# Meeting an arginine loop: a minibinder against a LytTR-type domain

The most distinctive residue of this site is a loop arginine on the target, set among polar neighbors and close to a small patch of valine and tyrosine. A binder here has to satisfy a positive charge and cover a greasy surface at the same time. The target is an HTH LytTR-type domain-containing protein from Flavobacteriaceae; domains of this family typically bind DNA.

Target sequence: MTISGKNKSETLKIFESDFVFAKAQQNYVDVYYKTEIGIEQKTFRNTLSNIMKQLPKAWQVHRSYLVNLDYLTSLEGNARKRFMRISETEETIPISQVYYEALHKRLSN

Starting minibinder, 94 residues: GKTAKEKMIALAKGIIAAFKKRAQPIEDEVEILNSANRIQDEIRDFVDNNFERLLKENGEELSEAEEEKVELEIFDELGKALVQVVKELIAEKQ

The two are predicted to dock like this:
């Protein structure tokens, strides 16, 4: 699959299974993906919504985060603050309450 | 009277009610969810900045462990209320 920003010269071609997570920051989205040497990151000038449309395995779990649930290792936290841990990285991914219910339902099926 | 917990929830529910009114014209489901996510952050900050003050004003003395437990109960109730509002907003678009 191919991921691009608003500037089409900014592209990334990876397998769907190599997508791990994405993080939005202002006008940019950082996409994290597997390679032979580990996790790498590419930054795109785009919205999270537009990037998500290009990522078949992406689940939105927070207004600023997309995740590939195939990498999920645990759901943690409490009513104040929920997060997940994923394989391949030490970074925790926050889960907003409004996305948490849909996520929990999805994982319980 | 009302406990500090009950006062905190009542005040924060005002934030949720205001959000529901502002979000009425939003048609996109993802936009509704992301807007509610911002409200959740606002509610967290509001509770963090005000709950200890409400305890003191109400003459309630809680241990650190008791205060943390009550805060989690507050966040649980507010989270459910926010999710319910989101469900209502999305259902109105169906």
């Amino acid at each position: 699959m191919t991921i691009s920003g608003k500037n089409k010269s900014e592209t990334l071609k990876i397998f769907e299974s190599d997508f791990v997570f994405a993080k939005a920051q202002q006008n940019y989205v950082d996409v994290y993906y597997k390679t032979e040497i580990g996790i790498e990151q590419k930054t795109f000038r785009n919205t999270l919504s537009n990037i998500m449309k290009q990522l078949p395995k992406a689940w939105q779990v927070h207004r600023s985060y997309l995740v590939n649930l195939d990498y999920l290792t645990s759901l943690e936290g409490n009513a104040r603050k929920r997060f997940m841990r994923i394989s391949e990285t030490e970074e925790t991914i926050p889960i907003s309450q409004v996305y948490y219910e849909a996520l929990h339902k999805r994982l319980s099926n | 009277g009302k406990t500090a917990k009950e006062k905190m929830i009542a005040l924060a529910k005002g934030i949720i009610a205001a959000f529901k009114k502002r979000a009425q014209p939003i048609e996109d489901e993802v936009e509704i969810l992301n807007s509610a996510n911002r409200i959740q952050d606002e509610i967290r900050d509001f509770v963090d900045n005000n709950f200890e003050r409400l305890l003191k004003e109400n003459g309630e003395e809680l241990s650190e462990a008791e205060e943390e437990k009550v805060e989690l109960e507050i966040f649980d109730e507010l989270g459910k209320a926010l999710v319910q509002v989101v469900k209502e907003l999305i259902a109105e678009k169906q």

The arginine is the target's Arg63. In the starting design, helix 2 of the binder runs past it: Asp41 forms a salt bridge with it, Asn37 hydrogen-bonds to its backbone, and Asn34 and Arg38 pack against it. Further along, Arg44 and Asp48 meet the target's Arg80. Helix 3 covers the rest, with Phe75 on the target's Ala79 and Arg80, Val83 on its Gln97 and Val98, and Lys87 paired with its Glu101.

Structures and outcomes alike were computed; no measurement has confirmed the direction of any change in binding. Each trial altered the parent, meaning the best design so far, and a variant took over as parent only if it was predicted to bind better.

## Arg80, Arg63 and the valine patch

Trial 1 combined Arg44Lys on helix 2 with Gly79Pro on helix 3. The pair ranked far worse than the parent, which was kept. Arg44 had packed on the target's Arg80 and hydrogen-bonded to its backbone, while the binder's Gly79 only grazed the target's Gln97. With both replacements in place, the model found no dependable placement for the complex. Proline tends to disrupt helices, which may have contributed, but the trial cannot separate the two changes.

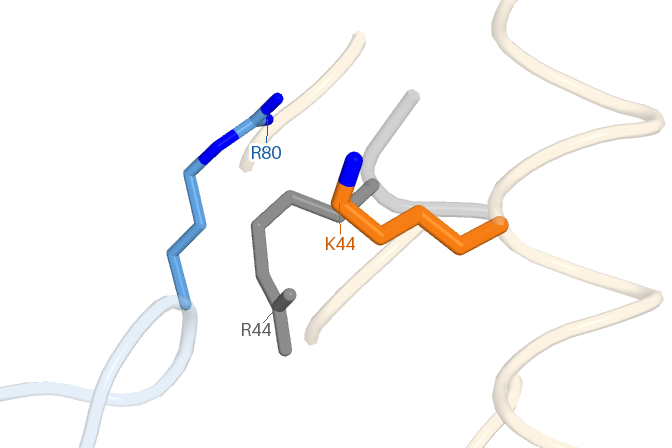
Arg44Lys beside the target's Arg80, with the old side chain in gray, the new one in orange and the target residue in blue. Only one of the repeated predictions is pictured each time, with dashes for its possible hydrogen bonds; some don't hold up in repeat predictions, and the text doesn't count them.

Trial 2 joined Asn37His + Arg38Glu, neighbors on helix 2 facing the target's Arg63. This was a poorer predicted binder, and the parent stayed. His37 gave up the hydrogen bond to the Arg63 backbone and made new ones to the target's His62 and Ser96. Glu38 replaced a like-charged neighbor of Arg63 with a salt bridge, yet Asp41 lost its own salt bridge to that same arginine, and Val83 lost its packing on the target's Val98. The new charge pair seems to have displaced an old one rather than added to it.

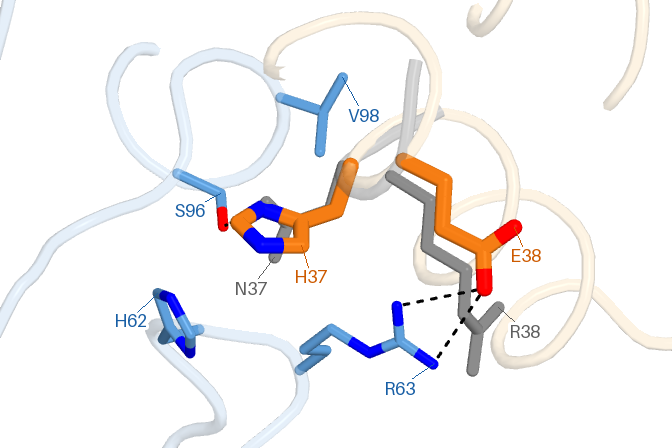
Asn37His and Arg38Glu near the target's His62, Arg63, Ser96 and Val98.

Trial 3 made a single replacement, Val83Asn, on helix 3. It is expected to reduce affinity by a large margin, so the parent was unchanged. Val83 had packed on the target's Gln97 and Val98; with asparagine there, the predicted complex was no longer reliable. A likely reason is that a polar side chain is a poor partner for Val98.

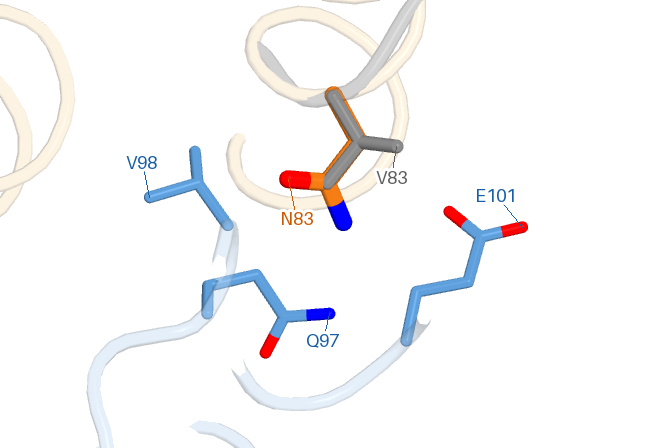
Val83Asn, laid onto the earlier design's pose, near the target's Gln97, Val98 and Glu101.

Trial 4 tested Ala81Lys, also on helix 3. It ranked better than the parent and was carried forward. Neither the alanine nor the lysine held a steady contact with the target, so the contacts do not explain the gain.

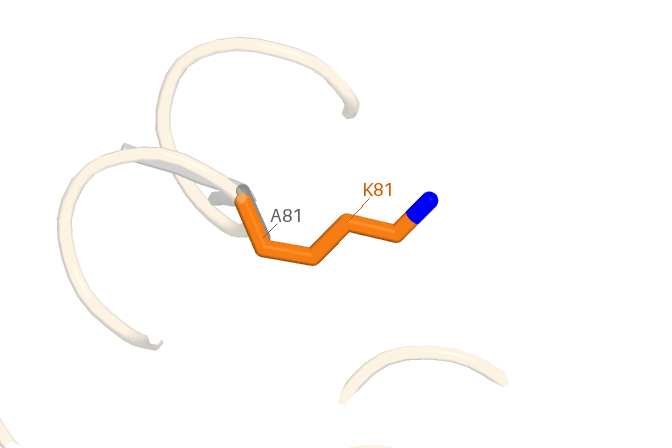
Ala81Lys, with no target residue close enough to be drawn.

## Around Arg63, and the loop from Asn78 to Arg80

Trial 5 paired Val30Thr with Asn34Gln, both on helix 2. The combination ranked worse, and the parent remained. Position 30 lay at the fringe of the target's Gln60 and Tyr99 before and after. Asn34 had hydrogen-bonded to both of those residues and packed on Arg63; Gln34 kept only the packing. The lost hydrogen bonds may account for the decline, although Val30Thr was not tested alone.

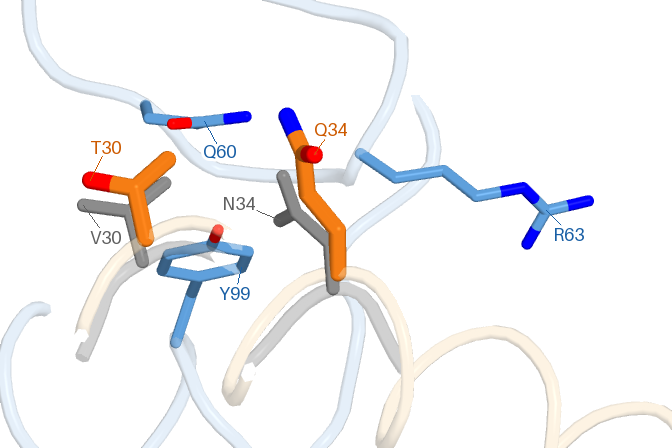
Val30Thr and Asn34Gln near the target's Gln60, Arg63 and Tyr99.

Trial 6 returned to position 37 with Asn37Asp. It ranked far better and became the new parent. Asp37 kept what the asparagine had done, hydrogen-bonding to the Arg63 backbone and packing on the target's Arg63 and Ser96. It added a salt bridge with Arg63 and a hydrogen bond to Ser96. The negative charge beside a positive one probably explains much of the predicted gain.

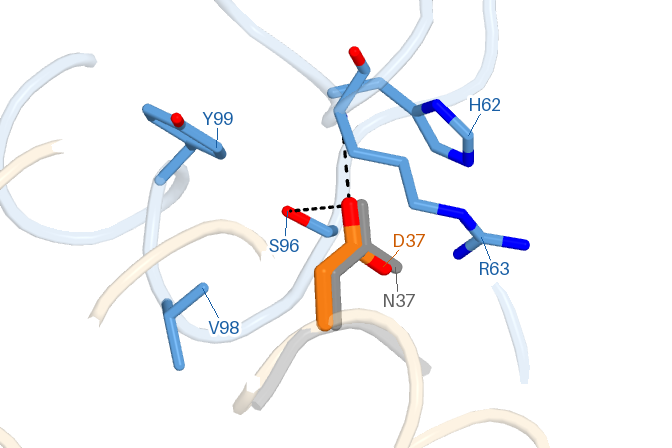
Asn37Asp near the target's His62, Arg63, Ser96, Val98 and Tyr99.

Trial 7 combined Val30Thr with Leu72Trp, the latter at the start of the helix 3 contact surface. The result was a poorer predicted binder, and the parent held. Thr30 again sat at the margin of Gln60 and Tyr99, while Trp72 packed on the target's Asn78 just as Leu72 had. Nothing in these contacts accounts for the drop, nor can it be assigned to either replacement.

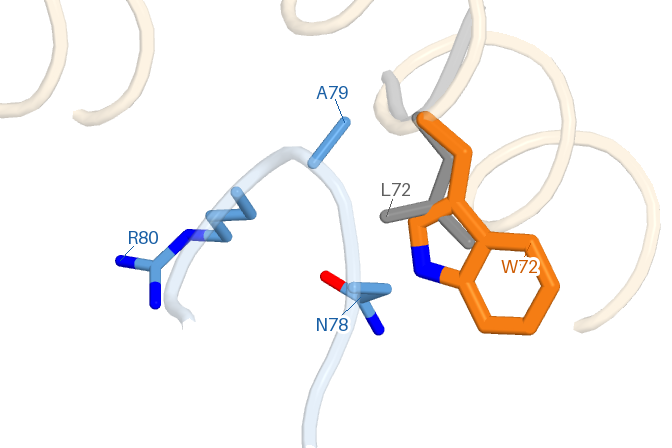
Leu72Trp near the target's Asn78, Ala79 and Arg80.

Trial 8 examined Phe75Leu on helix 3. It is expected to reduce affinity, and the parent was retained. Leu75 still packed on the target's Ala79 and Arg80, and the surroundings even appeared to improve: the binder's Glu68 and Glu71 gained salt bridges with Arg80, Leu72 packed on it, and Arg44 no longer crowded it with like charge. That the variant still fell behind suggests that the aromatic ring itself matters here.

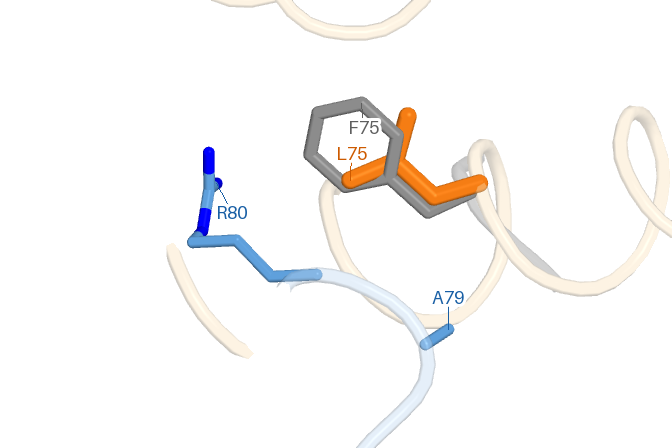
Phe75Leu near the target's Ala79 and Arg80.

Trial 9 lengthened the acid at position 37 with Asp37Glu. It ranked far worse, leaving the parent in place. Glu37 kept the salt bridge with Arg63, the hydrogen bond to that residue's backbone and the one to Ser96, and it also reached the target's His62. Its contacts therefore look at least as good on paper. The extra length may fit poorly, but the contacts do not show how.

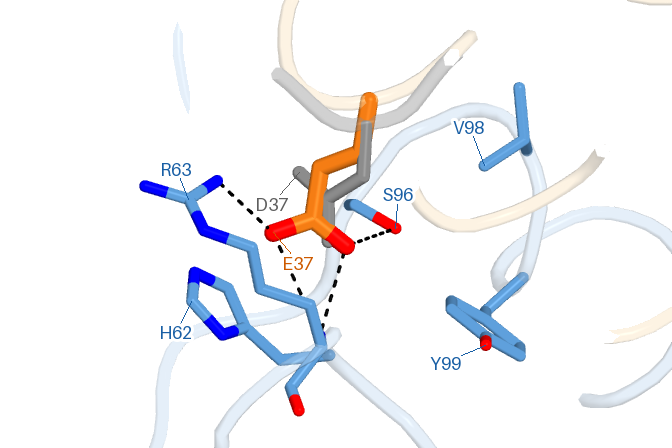
Asp37Glu near the target's His62, Arg63, Ser96, Val98 and Tyr99.

Trial 10 brought together Leu33Ile + Asp37His on helix 2. The pair was a far poorer predicted binder, and the parent stood. Leu33 had packed on the target's Val98 and Tyr99, and Asp37 had paired with Arg63; the variant gave no trustworthy arrangement in which to follow either residue. Loss of the negative charge beside Arg63 is a plausible cause, though Leu33Ile could also have contributed.

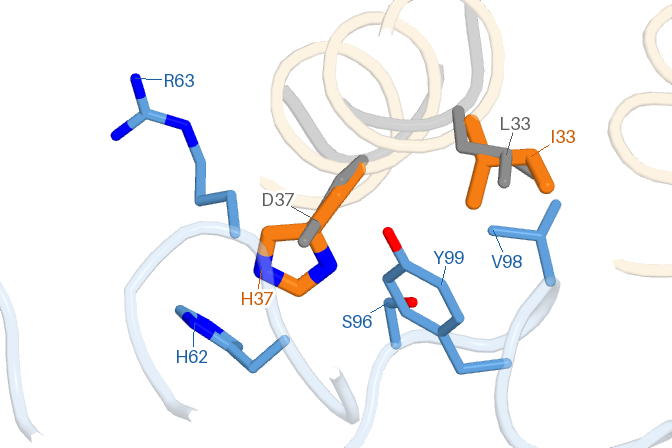
Leu33Ile and Asp37His near the target's His62, Arg63, Ser96, Val98 and Tyr99.

## Tyr99, Gln97 and the edges of the site

Trial 11 changed two more helix 2 positions, Leu33Lys + Gln40Glu. The combination is expected to enhance affinity and became the parent. Lys33 gave up the contact with the target's Val98 but still packed on Tyr99. Glu40 kept the packing on Gln97 and the hydrogen bond to its backbone, and it also packed on Ser96. That added contact may help, but the two replacements were never separated, so neither can claim the gain.

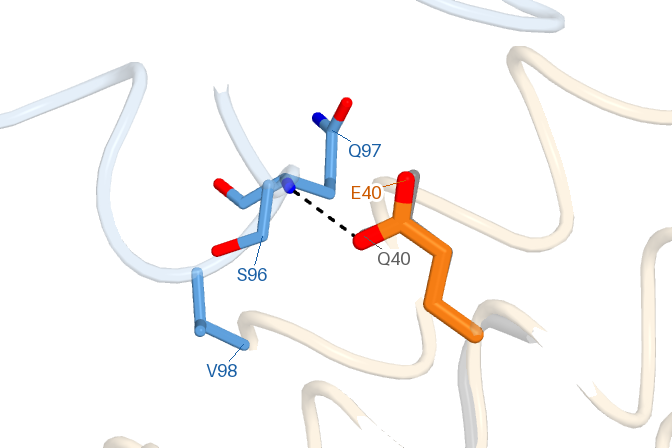
Gln40Glu near the target's Ser96, Gln97 and Val98.

Trial 12 put Phe75Met and Val83Lys together on helix 3. It ranked far worse, and the parent was kept. Phe75 had covered Ala79 and Arg80, and Val83 had covered Gln97 and Val98; the model could not place the altered complex with any assurance. A charged lysine facing Val98 is a reasonable suspect, but Phe75Met may share the blame.

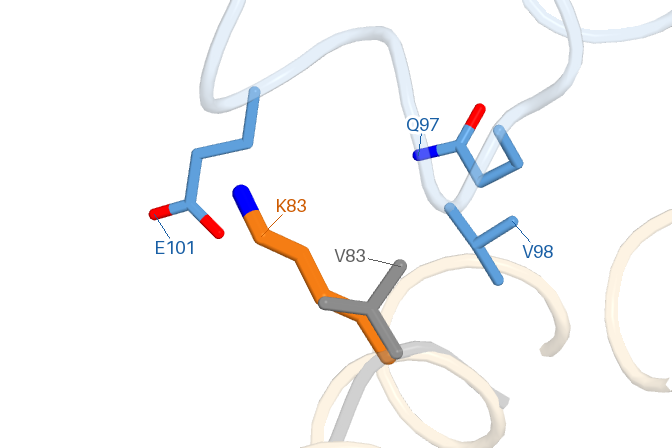
Val83Lys, laid onto the earlier design's pose, near the target's Gln97, Val98 and Glu101.

Trial 13 replaced a charged helix 2 residue with an aromatic one, Arg38Tyr. Its predicted affinity was about level with the parent's, and the parent stayed. Tyr38 still packed on the target's Arg63, without the like charge, and the binder's Val86 gained packing on Val98. Packing at position 38 apparently does not depend on a positive charge.

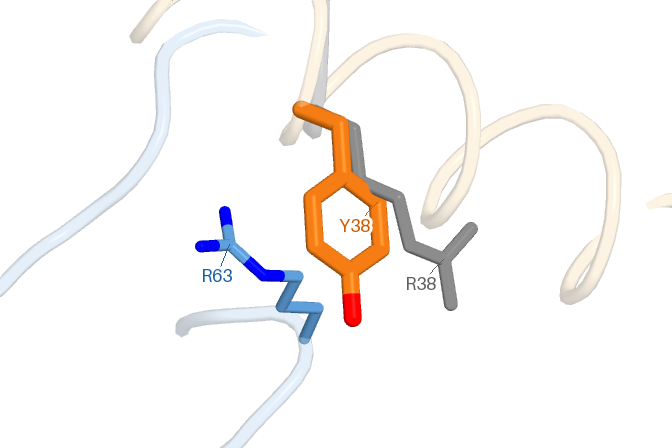
Arg38Tyr near the target's Arg63.

Trial 14 reversed a charge on helix 3 with Lys87Glu. The ranking hardly moved, so there was no change of parent. Lys87 had formed a salt bridge with the target's Glu101, whereas Glu87 held no steady contact. This salt bridge probably contributes little to the predicted affinity.

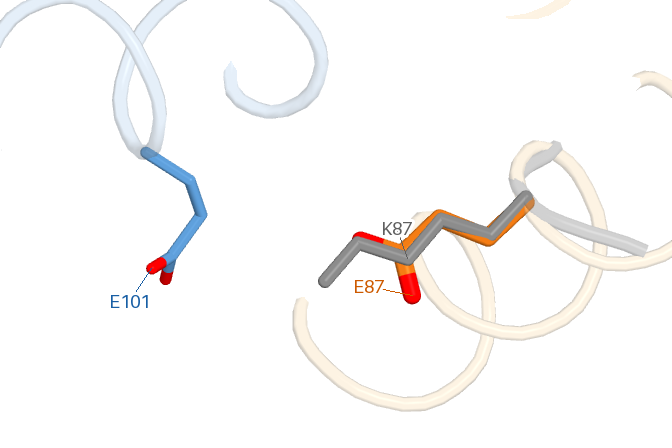
Lys87Glu near the target's Glu101.

Trial 15 installed Arg44Val on helix 2. It came out roughly equal to the parent, which was retained. Arg44 had packed on the target's Arg80 and hydrogen-bonded to its backbone, but with two positive charges close together; Val44 only skimmed that residue. Relief from the like-charge repulsion may have offset the lost contacts.

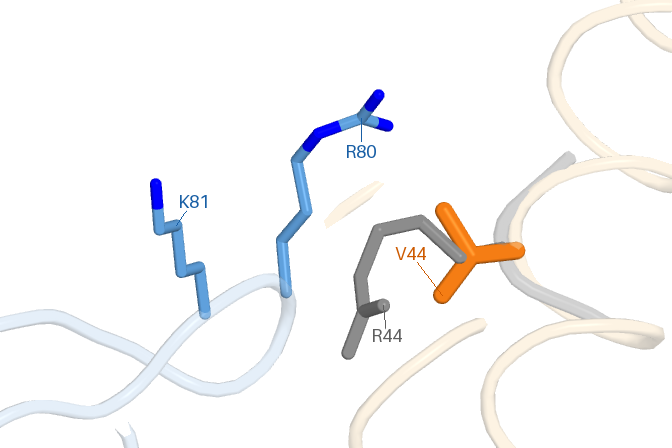
Arg44Val near the target's Arg80 and Lys81.

## Phe75, Asp37 and Val83 on the final parent

Trial 16 placed an acid on helix 3 with Phe75Asp. It ranked far worse, and the parent was unaffected. Phe75's packing on Ala79 and Arg80 gave way to a complex the model could not position convincingly. An opposite charge near Arg80 was evidently no substitute in the prediction, perhaps because the small acid lacks the ring's nonpolar surface.

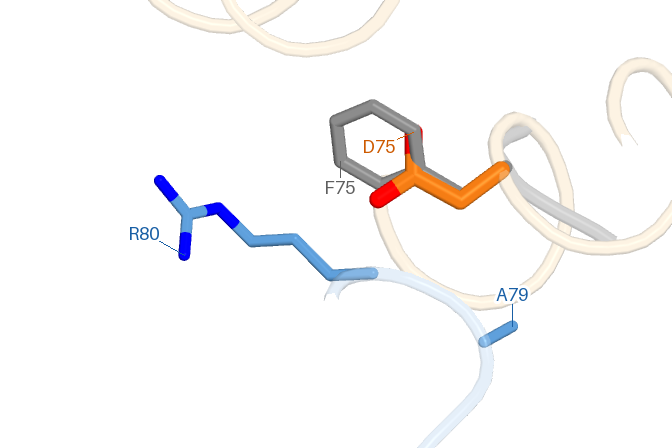
Phe75Asp, laid onto the earlier design's pose, near the target's Ala79 and Arg80.

Trial 17 tested Asp37His by itself. It is expected to reduce affinity greatly, and the parent remained. His37 packed on the target's His62, Arg63 and Ser96 and hydrogen-bonded to His62, but the salt bridge with Arg63 and the hydrogen bonds to its backbone and to Ser96 were gone. Nearby, Arg38 lost its packing on Arg63 and Asp41 lost its salt bridge. Removing the negative charge at position 37 likely weakened the hold on Arg63.

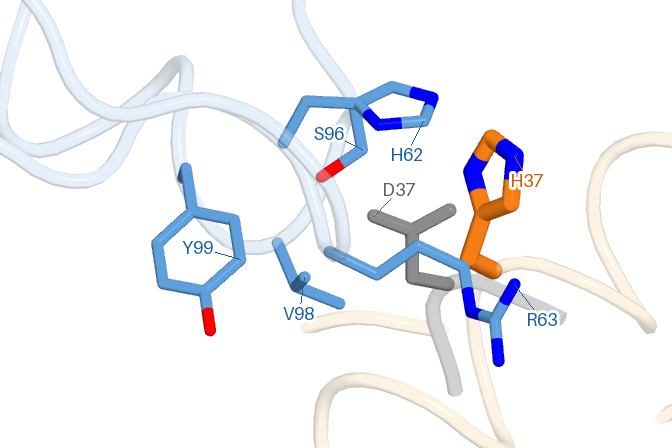
Asp37His near the target's His62, Arg63, Ser96, Val98 and Tyr99.

Trial 18 set a different ring at position 75, Phe75His. It ranked about the same as the parent, which was kept. His75 packed on Ala79 and Arg80 as Phe75 had, and Val86 again gained packing on the target's Val98. A second aromatic side chain seems able to fill this role.

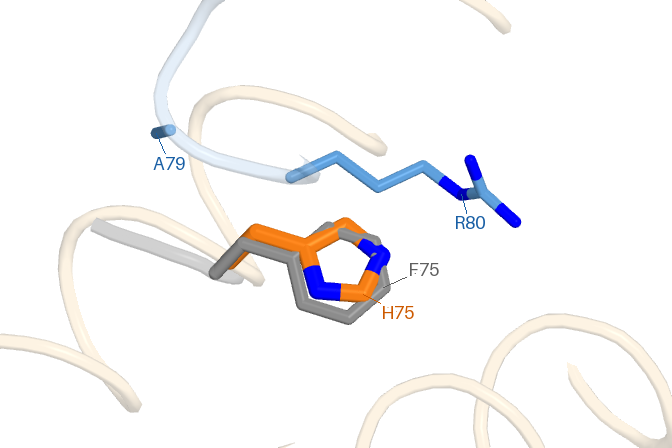
Phe75His near the target's Ala79 and Arg80.

Trial 19 combined Gly79His + Val83Ile on helix 3. The predicted affinity was essentially unchanged, and the parent stayed. The binder's His79 packed on Gln97 and hydrogen-bonded to the backbone of the target's Ala79, where Gly79 had made only marginal contact. Ile83 packed on Gln97 and Val98 just as Val83 had, consistent with a need for a nonpolar side chain there.

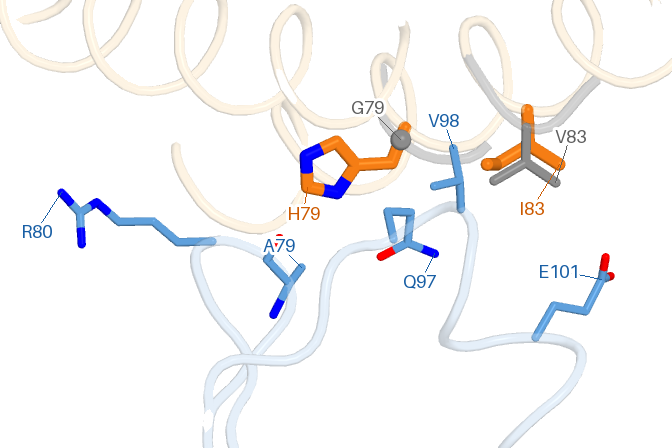
Gly79His and Val83Ile near the target's Ala79, Arg80, Gln97, Val98 and Glu101.

The best design overall was therefore the parent set in Trial 11, carrying Ala81Lys, Asn37Asp, Leu33Lys and Gln40Glu. It ranked far better than the starting design.

Final design: GKTAKEKMIALAKGIIAAFKKRAQPIEDEVEIKNSADRIEDEIRDFVDNNFERLLKENGEELSEAEEEKVELEIFDELGKKLVQVVKELIAEKQ

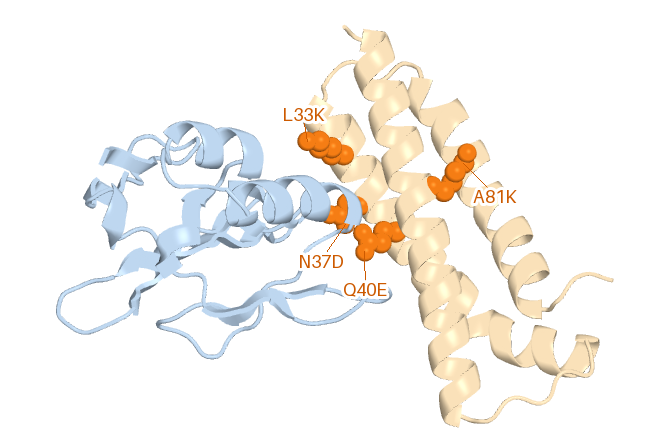
The whole final complex, with the target in pale blue, the binder in pale orange and the side chains that differ from the start as orange spheres.

## What this target wants from a binder

The predictions favor a short acid opposite the target's Arg63. At position 37, aspartate was best, asparagine served less well, and glutamate and histidine were strongly disfavored. Asp41 adds a second salt bridge to Arg63, and Asp48 one to Arg80, though neither was varied. Asn34 is worth keeping for its hydrogen bonds to the target's Gln60 and Tyr99, with the caution that its only replacement came alongside Val30Thr.

On helix 3, position 75 favors an aromatic ring over the target's Ala79 and Arg80: phenylalanine and histidine ranked alike, leucine fell behind and aspartate failed badly. Position 83 calls for a branched nonpolar side chain against Val98. Valine and isoleucine both suited it, while asparagine was strongly disfavored, as was lysine in combination with Phe75Met.

Positions 38, 44 and 87 look more forgiving, since Arg38Tyr, Arg44Val and Lys87Glu each left the ranking about level. Lysine at 33 with glutamate at 40 is favored as a pair, and lysine at 81 is favored for reasons the contacts do not reveal. What to avoid is a longer or uncharged side chain in place of Asp37, polar groups facing Val98, and, more tentatively, proline at position 79 of helix 3.